# Mutations at a nanobody interface with a DUF4936 protein

The binding site on this DUF4936 domain-containing protein from Rhodocyclales mixes greasy and charged surfaces. Tyr9, Pro11, Ile14 and Trp49 offer nonpolar contact, while nearby loops carry both acids (Asp46, Asp47, Asp82, Glu83) and bases (Arg13, Lys44). A binder must cover the nonpolar groups without leaving charges poorly paired.

Target sequence: MNLSHYYIYYPVRIGLEADLARALYNALAELQAQTGIAGRVLRKADDPWTWMEIYENVTDVPAFDAALEQAIEHHGLLRFVDEGGRRHTERFVPCA

Starting nanobody: QVQLVESGGGLVQAGGSLRLSCAASGYINSNYRFGWYRQAPGKERELVAGIRLRDGITYYADSVKGRFTISRDNAKNTVYLQMNSLKPEDTAVYYCAATDPSNPLDSYWGQGTQVTVSS

Predicted structure:
């Protein structure tokens, strides 16, 4: 009922898309094993260098936040963010 | 706020050349990424070429590699698209877009300029 949904977006360094996809494949597998949350990766339809990670139905926010931070560090995900950008994390809950 | 104005479109015979200009006004820092996009009737808008202002790293769609060249003139706040060996399938409205990586979901777009390549 009070589930949290994460939408995380960032600019990707041009030319590193394939390397990022591989790193994300491994990071998503690690997160699913640790948290049970299956993530999705999308890119903006008319901007192939703006990507989004989606993690839905999170019940334990502190535990998920810790696992996500560990996965980011373990797989070096920050190195794929374009200069001047950052990972923008937005957490949403149901309106009701 | 950034405003973009494209110019240089027109009618050209196949095999010909055109140079598009995208004049930017407002605050632009060196992390900005510029792109030329095109949209033919009934088709999705597609990225054709991109350039990052800081280091001039470029990207080209496979369909235009070797024919199109994106460049910048930072003193004039202008980005160019040199289009050589034009084909009828290059016919489209061409748009310039600018993205600040600090806010990547929000891009600035120009009004578009029509390029028509006759056979």
């Amino acid at each position: 009922m009070n589930l949290s949904h994460y939408y995380i977006y960032y600019p990707v360094r041009i030319g590193l898309e394939a390397d990022l996809a591989r790193a994300l494949y491994n990071a998503l597998a690690e997160l699913q094993a640790q948290t049970g949350i299956a993530g999705r990766v999308l890119r903006k339809a008319d901007d192939p260098w703006t990507w989004m990670e989606i993690y839905e139905n999170v019940t334990d926010v502190p535990a998920f936040d810790a696992a996500l931070e560990q996965a980011i560090e373990h797989h070096g995900l920050l190195r794929f963010v374009d200069e001047g950008g950052r990972r923008h994390t937005e957490r949403f809950v149901p309106c009701a | 706020q950034v405003q973009l104005v494209e110019s240089g479109g027109g009618l050209v015979q196949a095999g010909g050349s055109l140079r598009l200009s995208c004049a930017a006004s407002g605050y632009i820092n060196s992390n900005y990424r510029f792109g030329w996009y095109r949209q033919a009737p009934g088709k999705e808008r597609e990225l054709v070429a991109g350039i990052r202002l800081r280091d001039g790293i470029t990207y080209y769609a496979d369909s235009v590699k070797g024919r199109f060249t994106i460049s910048r003139d930072n003193a004039k706040n202008t980005v160019y698209l040199q289009m050589n060996s034009l084909k009828p399938e290059d016919t489209a409205v061409y748009y310039c877009a600018a993205t600040d990586p600090s806010n990547p979901l929000d891009s600035y777009w120009g009004q578009g300029t029509q390029v028509t390549v006759s056979s």

Numbering is sequential along each chain and follows no antibody scheme. All structures and outcomes here come from a structural model and are plausible but untested predictions. Each round mutates the incumbent, the best design so far, and is compared with it.

## Round 1: p.Arg52Ser and p.Thr99Val

Together, p.Arg52Ser in CDR2 and p.Thr99Val in CDR3 are predicted to stabilize the complex greatly, and both are kept. Binder Arg52 forms a salt bridge with target Asp82 but lies close to the like charge of target Arg13. Serine gives up both interactions and only grazes target Ile14. Val99, like threonine, hardly reaches target Asp47. Elsewhere, binder Arg33 gains a hydrogen bond to target Thr50. Relief of repulsion is a plausible cause, although neither mutation is tested alone.

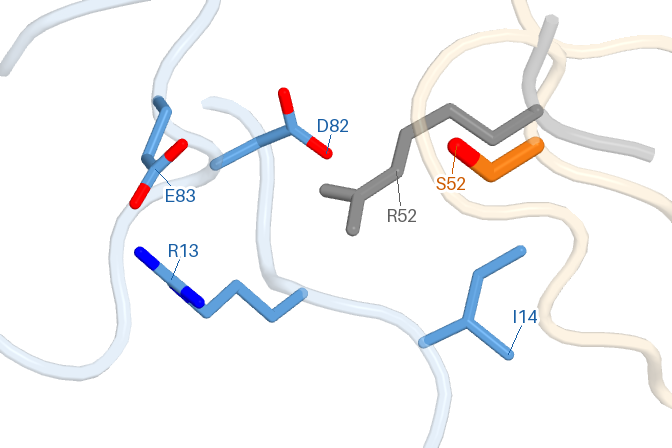
Position 52 in p.Arg52Ser, with the old side chain gray, the new one orange, and target Arg13, Ile14, Asp82 and Glu83 blue. These views use one predicted model apiece and draw its polar contacts as dashes; the text counts only contacts that most of the models share.

## Round 2: p.Ile57Arg

With p.Ile57Arg in CDR2, predicted affinity is higher, and this design becomes the incumbent. Arginine preserves the packing that isoleucine makes against target Ile14 and adds a hydrogen bond to that residue's backbone. Its aliphatic stem and polar tip seem to suit both parts of Ile14, outweighing a backbone hydrogen bond lost between binder Pro104 and target Lys44.

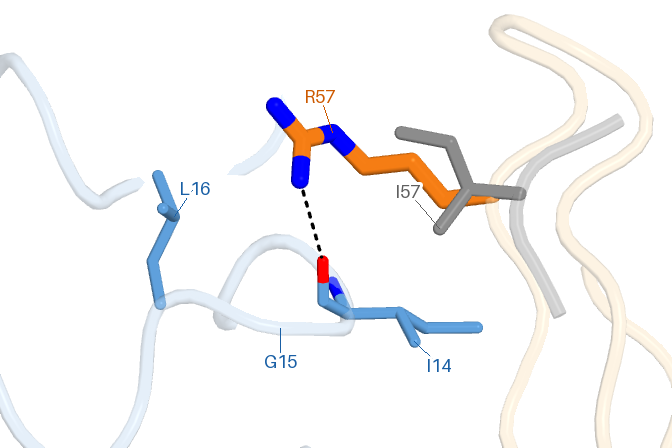
The p.Ile57Arg mutation beside target Ile14, Gly15 and Leu16.

## Round 3: p.Asp106Glu

The CDR3 mutation p.Asp106Glu leaves predicted binding essentially unchanged and is not retained. Neither acid makes more than marginal contact with target Lys44. Binder Ser107 gains a hydrogen bond to that lysine, but binder Asn31, Pro101 and Ser102 lose contacts with target Gly84, so the changes may cancel.

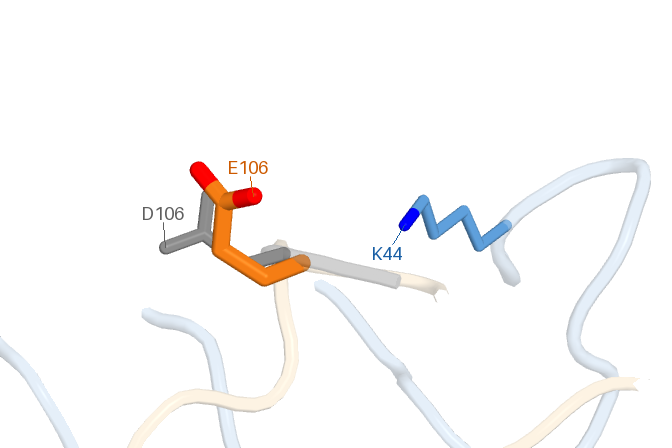
The p.Asp106Glu mutation beside target Lys44.

## Round 4: p.Leu105Tyr

In CDR3, p.Leu105Tyr is expected to hurt badly, and the incumbent stands. Leucine packs against target Tyr9 while hydrogen bonding through its backbone to target Lys44. Tyrosine keeps only the hydrogen bond. A long, flat ring may fit this spot less well than a compact, branched side chain.

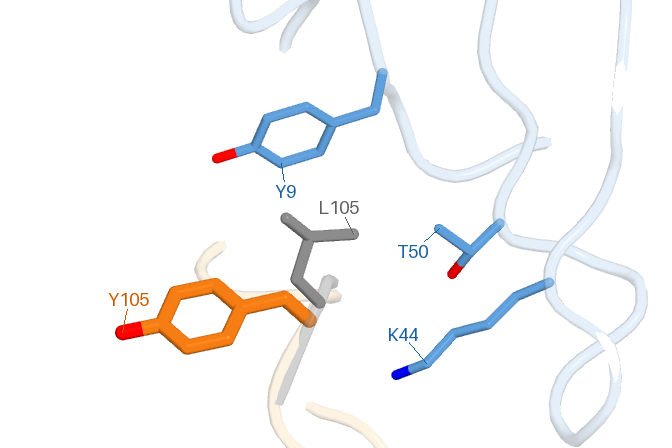
The p.Leu105Tyr mutation with target Tyr9, Lys44 and Thr50.

## Round 5: p.Gly50His

Introducing p.Gly50His into CDR2 is predicted to destabilize the complex severely, so glycine stays. Gly50 lies at the edge of contact with target Ile14 and Trp49, whereas histidine packs against Trp49. Neighboring binder Arg33 rearranges, losing its hydrogen bond to target Thr50 and engaging target Val12, Ile14 and Asp82. The added contacts bring no net benefit, perhaps because the ring crowds that arginine.

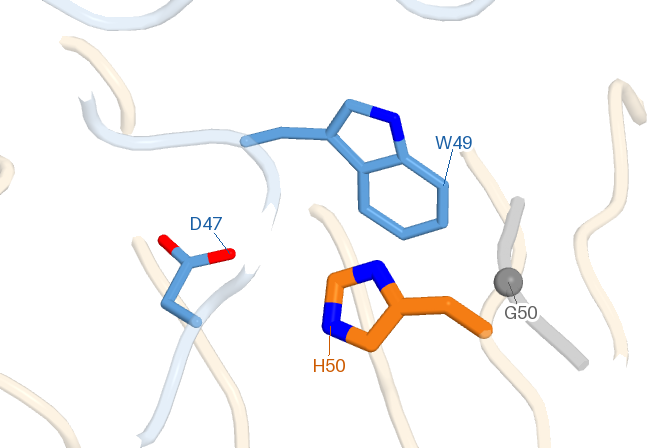
The p.Gly50His mutation near target Asp47 and Trp49.

## Round 6: p.Gly50Val and p.Ser102Pro

The pair p.Gly50Val and p.Ser102Pro is far inferior by the score and is discarded. Valine packs against target Pro48 and Trp49, while binder framework residue Leu47 loses its contact with Trp49. In CDR3, proline lacks an amide hydrogen, and the backbone hydrogen bond from Ser102 to target Gly84 gives way to packing and a backbone bond to target His88. Either mutation could be responsible.

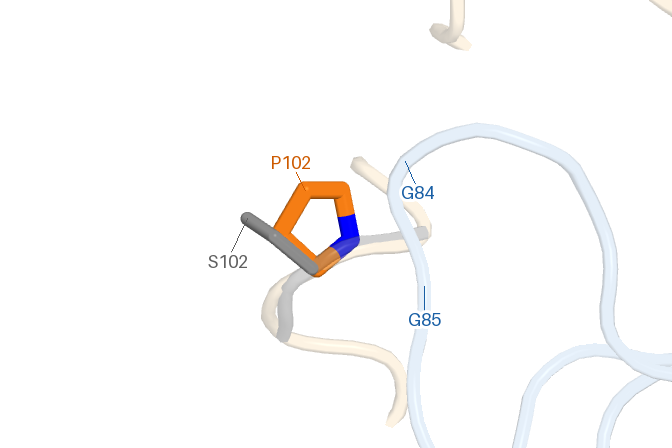
The p.Ser102Pro mutation beside target Gly84 and Gly85.

## Round 7: p.Pro104Ser and p.Leu105Tyr

Combining p.Pro104Ser with p.Leu105Tyr in CDR3 sharply reduces predicted binding, and neither is kept. Binder Pro104 nestles among target Tyr9, Tyr10, Pro11, Thr50 and His88, but serine holds no stable contact. Tyr105 this time packs against target Tyr9 and Thr50. Losing the proline looks costly, although the tyrosine is already unfavorable alone and could explain the drop.

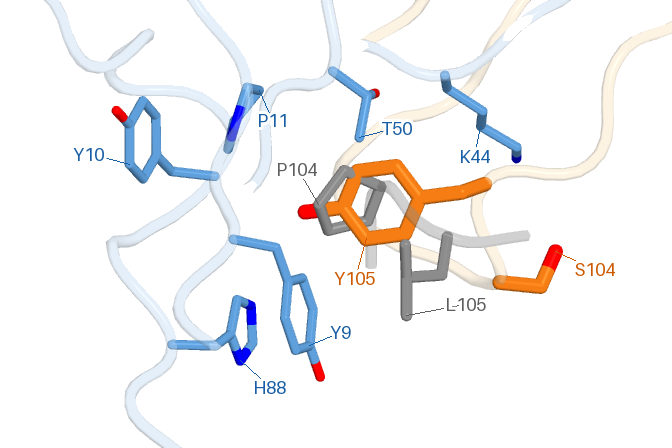
The p.Pro104Ser and p.Leu105Tyr mutations with target Tyr9, Tyr10, Pro11, Lys44, Thr50 and His88.

## Round 8: p.Gly50Tyr and p.Tyr59Met

For p.Gly50Tyr with p.Tyr59Met, both in CDR2, predicted affinity is much lower, leaving the incumbent in place. Both new side chains pack against target Ile14 and Trp49, where previously only Tyr59 packed, against Trp49. Binder Pro101 meanwhile loses its packing with target Asp82 and Gly84. Every side chain tried at position 50 accompanies loss of that Asp82 contact, suggesting that bulk here shifts the interface.

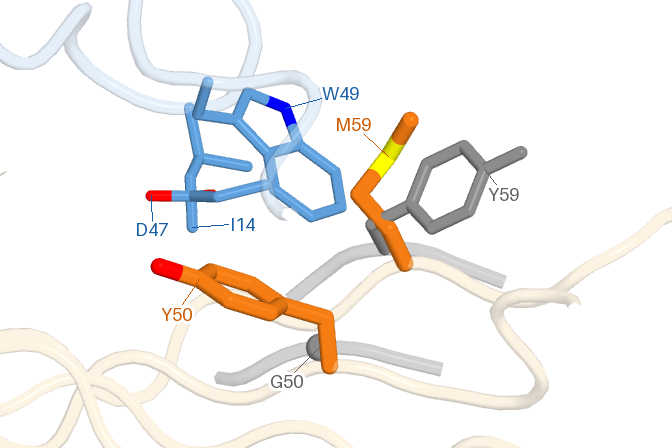
The p.Gly50Tyr and p.Tyr59Met mutations with target Ile14, Asp47 and Trp49.

## Round 9: p.Arg57Lys and p.Pro101Ala

Making p.Arg57Lys in CDR2 and p.Pro101Ala in CDR3 is expected to hurt, and the pair is dropped. Lysine retains the charge and the packing against target Ile14, but not the hydrogen bond to its backbone. Alanine still meets target Pro11 and Asp82 but no longer reaches Gly84. Each mutation sheds an interaction, and their shares cannot be separated.

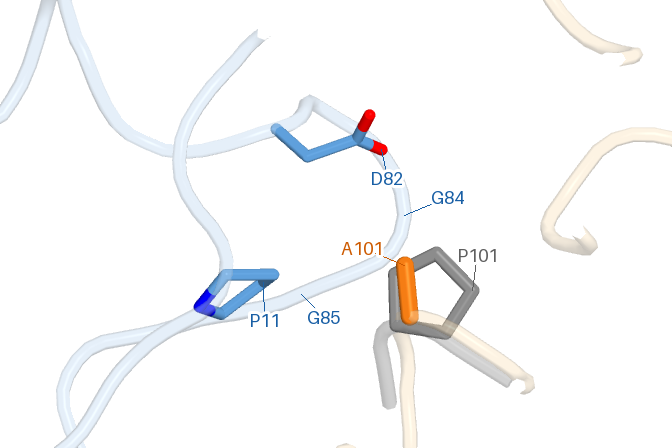
The p.Pro101Ala mutation with target Pro11, Asp82, Gly84 and Gly85.

## Round 10: p.Arg33His

With p.Arg33His in CDR1, the design is far inferior by the score, so arginine remains. Binder Arg33 forms a salt bridge with target Asp47, packs against target Trp49, and hydrogen bonds to Thr50 and the Trp49 backbone. The mutant cannot be placed reliably on the target. Histidine, shorter and mostly uncharged, probably cannot sustain this network.

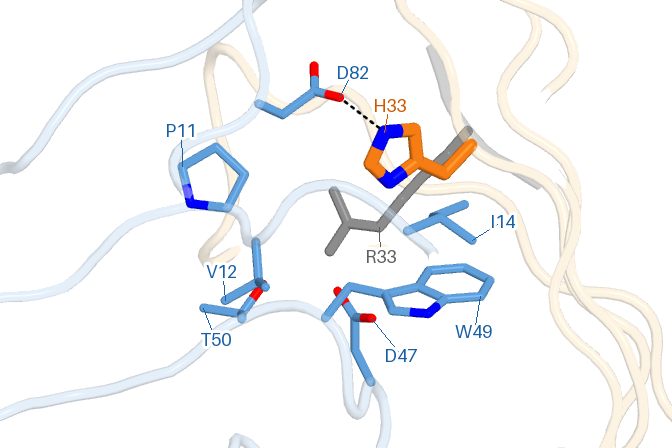
The p.Arg33His mutation with target Pro11, Val12, Ile14, Asp47, Trp49, Thr50 and Asp82.

## Round 11: p.Thr58Ala and p.Leu105Phe

Predicted binding falls steeply with p.Thr58Ala in CDR2 and p.Leu105Phe in CDR3, and neither is retained. Binder position 58 only brushes target Ile14 before and after. Phenylalanine keeps leucine's contacts and adds packing against target Thr50, while binder Asn31 and Pro101 lose touch with target Gly84. The local contacts do not explain the loss, though it echoes the result with tyrosine.

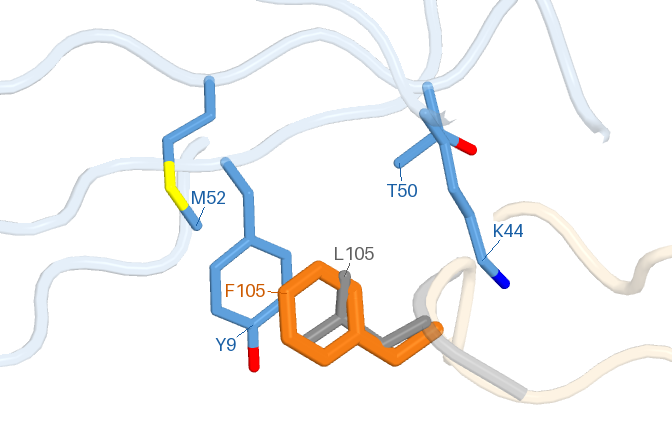
The p.Leu105Phe mutation with target Tyr9, Lys44, Thr50 and Met52.

## Round 12: p.Tyr59Thr and p.Leu105Trp

The combination of p.Tyr59Thr and p.Leu105Trp is predicted to destabilize the complex greatly and is set aside. No dependable binding geometry emerges, so new contacts are unknown. Threonine removes the CDR2 ring that rests against target Trp49, and tryptophan puts a still larger ring where leucine meets target Tyr9. Both may contribute.

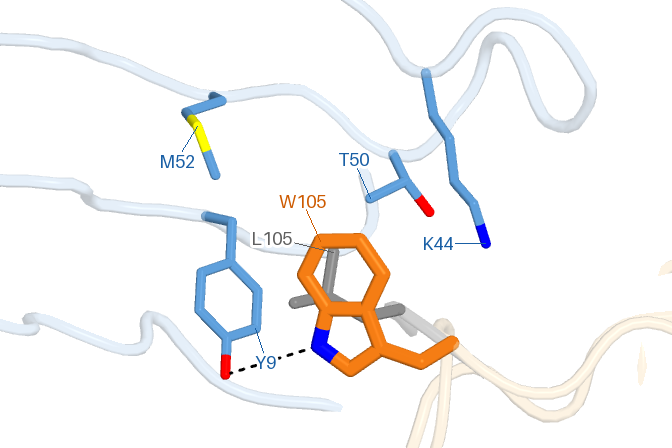
The p.Leu105Trp mutation with target Tyr9, Lys44, Thr50 and Met52.

## Round 13: p.Asp55Ser and p.Pro101Tyr

Jointly, p.Asp55Ser in CDR2 and p.Pro101Tyr in CDR3 are expected to help, and both enter the incumbent. Tyrosine keeps proline's packing against target Pro11, Asp82 and Gly84 and extends it to Glu83 and Gly85. It also hydrogen bonds to target Asp82 and, through the backbone, to His88. Asp55 has no lasting contact, and serine only skims target Asp82 and Glu83, but the mutation removes a negative charge near those acids.

Elsewhere, binder Ser52 gains a hydrogen bond to target Asp82 and binder Leu105 reaches target Met52. The salt bridge from binder Arg54 to target Glu83 is lost, as is the bond from binder Ser102 to target Gly84. Broader coverage and reduced repulsion are both plausible causes.

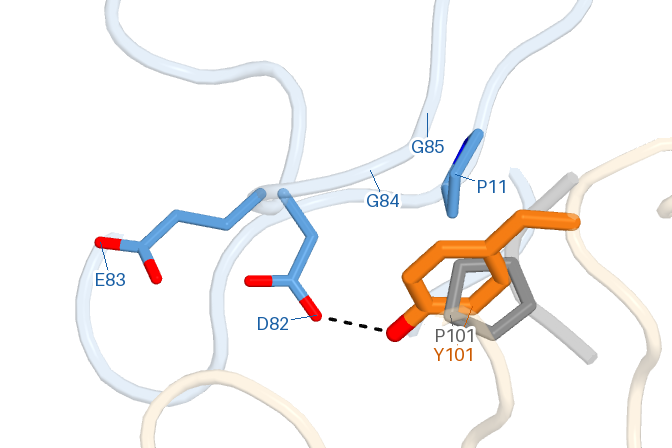
The p.Pro101Tyr mutation with target Pro11, Asp82, Glu83, Gly84 and Gly85.

## Round 14: p.Tyr59Leu

With p.Tyr59Leu in CDR2, predicted affinity is lower, so tyrosine stays. Leucine still packs against target Trp49 and also touches target Ile14. However, binder Arg33 and Arg57 lose their packing and hydrogen bond, respectively, with Ile14. The aromatic ring may suit Trp49 better while leaving room for those arginines.

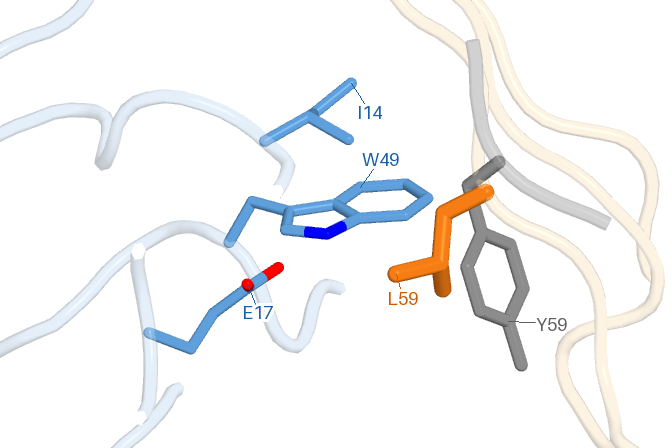
The p.Tyr59Leu mutation with target Ile14, Glu17 and Trp49.

## Round 15: p.Ser102Gln

The CDR3 mutation p.Ser102Gln makes no appreciable difference to predicted binding and is not adopted. Serine now only grazes target His88, and glutamine does likewise. The longer polar side chain apparently finds no partner.

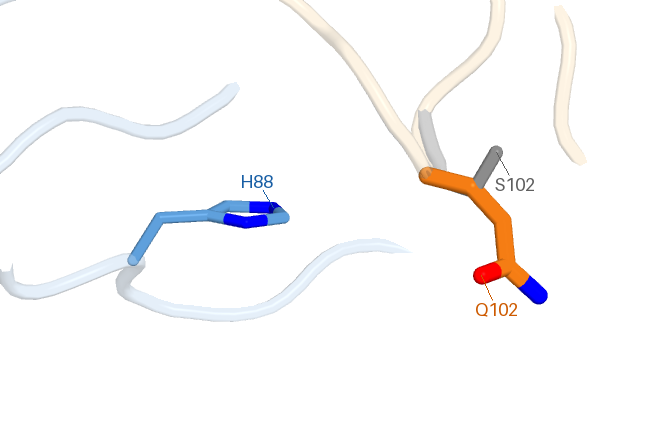
The p.Ser102Gln mutation beside target His88.

## Round 16: p.Ile51Val and p.Pro104Ala

Pairing p.Ile51Val in CDR2 with p.Pro104Ala in CDR3 greatly reduces predicted binding, and the incumbent holds. The model finds no convincing arrangement for this complex. Binder Ile51 scarcely meets target Ile14, whereas Pro104 packs against target Tyr9, Pro11 and His88. Losing proline's ring and rigidity is the likelier cause, though it is not isolated.

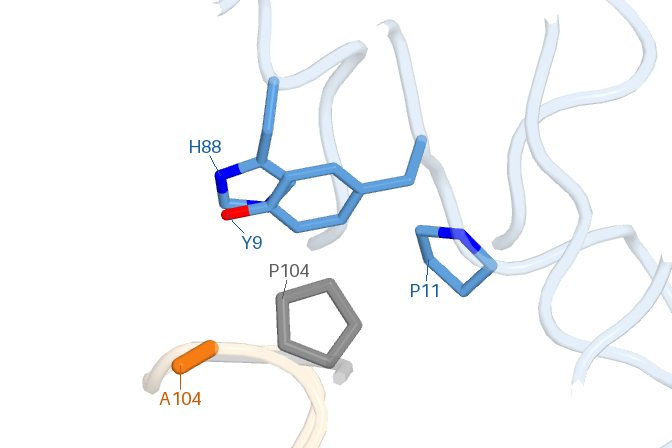
The p.Pro104Ala mutation with target Tyr9, Pro11 and His88.

## The final design and what the predictions favor

The best design comes from round 13 and carries p.Arg52Ser, p.Asp55Ser, p.Ile57Arg, p.Thr99Val and p.Pro101Tyr. It is far superior to the starting nanobody by the score, and its interface is modelled with confidence.

Final nanobody: QVQLVESGGGLVQAGGSLRLSCAASGYINSNYRFGWYRQAPGKERELVAGISLRSGRTYYADSVKGRFTISRDNAKNTVYLQMNSLKPEDTAVYYCAAVDYSNPLDSYWGQGTQVTVSS

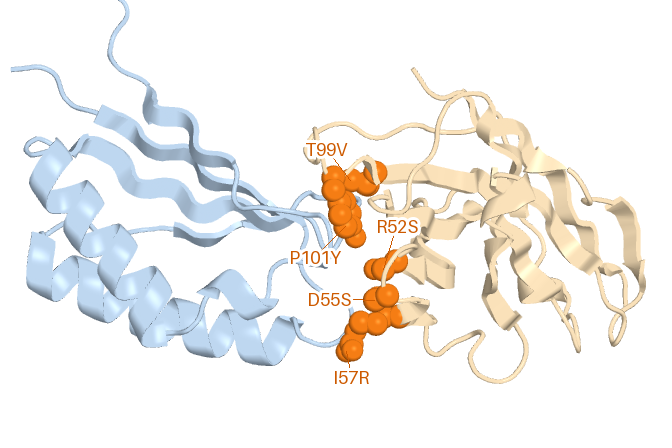
The whole final complex, with the target pale blue, the binder pale orange, and side chains that differ from the start as orange spheres.

Around target Asp47 and Trp49, the predictions favor the long, charged Arg33, the aromatic Tyr59 and an unfilled Gly50 in the binder. Framework residues Tyr37 and Leu47, never varied, add contacts to this loop. Binder Arg57 supplies a hydrogen bond to the target Ile14 backbone. Near target Asp82 and Glu83, the favored designs carry small, neutral serines at 52 and 55 and a broad, hydrogen-bonding tyrosine at 101, although each arrives with a second mutation. Against target Tyr9, they keep the compact, nonpolar Pro104 and Leu105, while binder positions 102 and 106 tolerate modest polar changes.

The predictions argue against bulk at binder position 50, aromatic rings at 105, shortening Arg33, replacing Tyr59 with leucine and, less certainly, removing Pro104 or placing a positive charge beside target Arg13. Added contacts appear useful only when the surrounding interface accommodates them.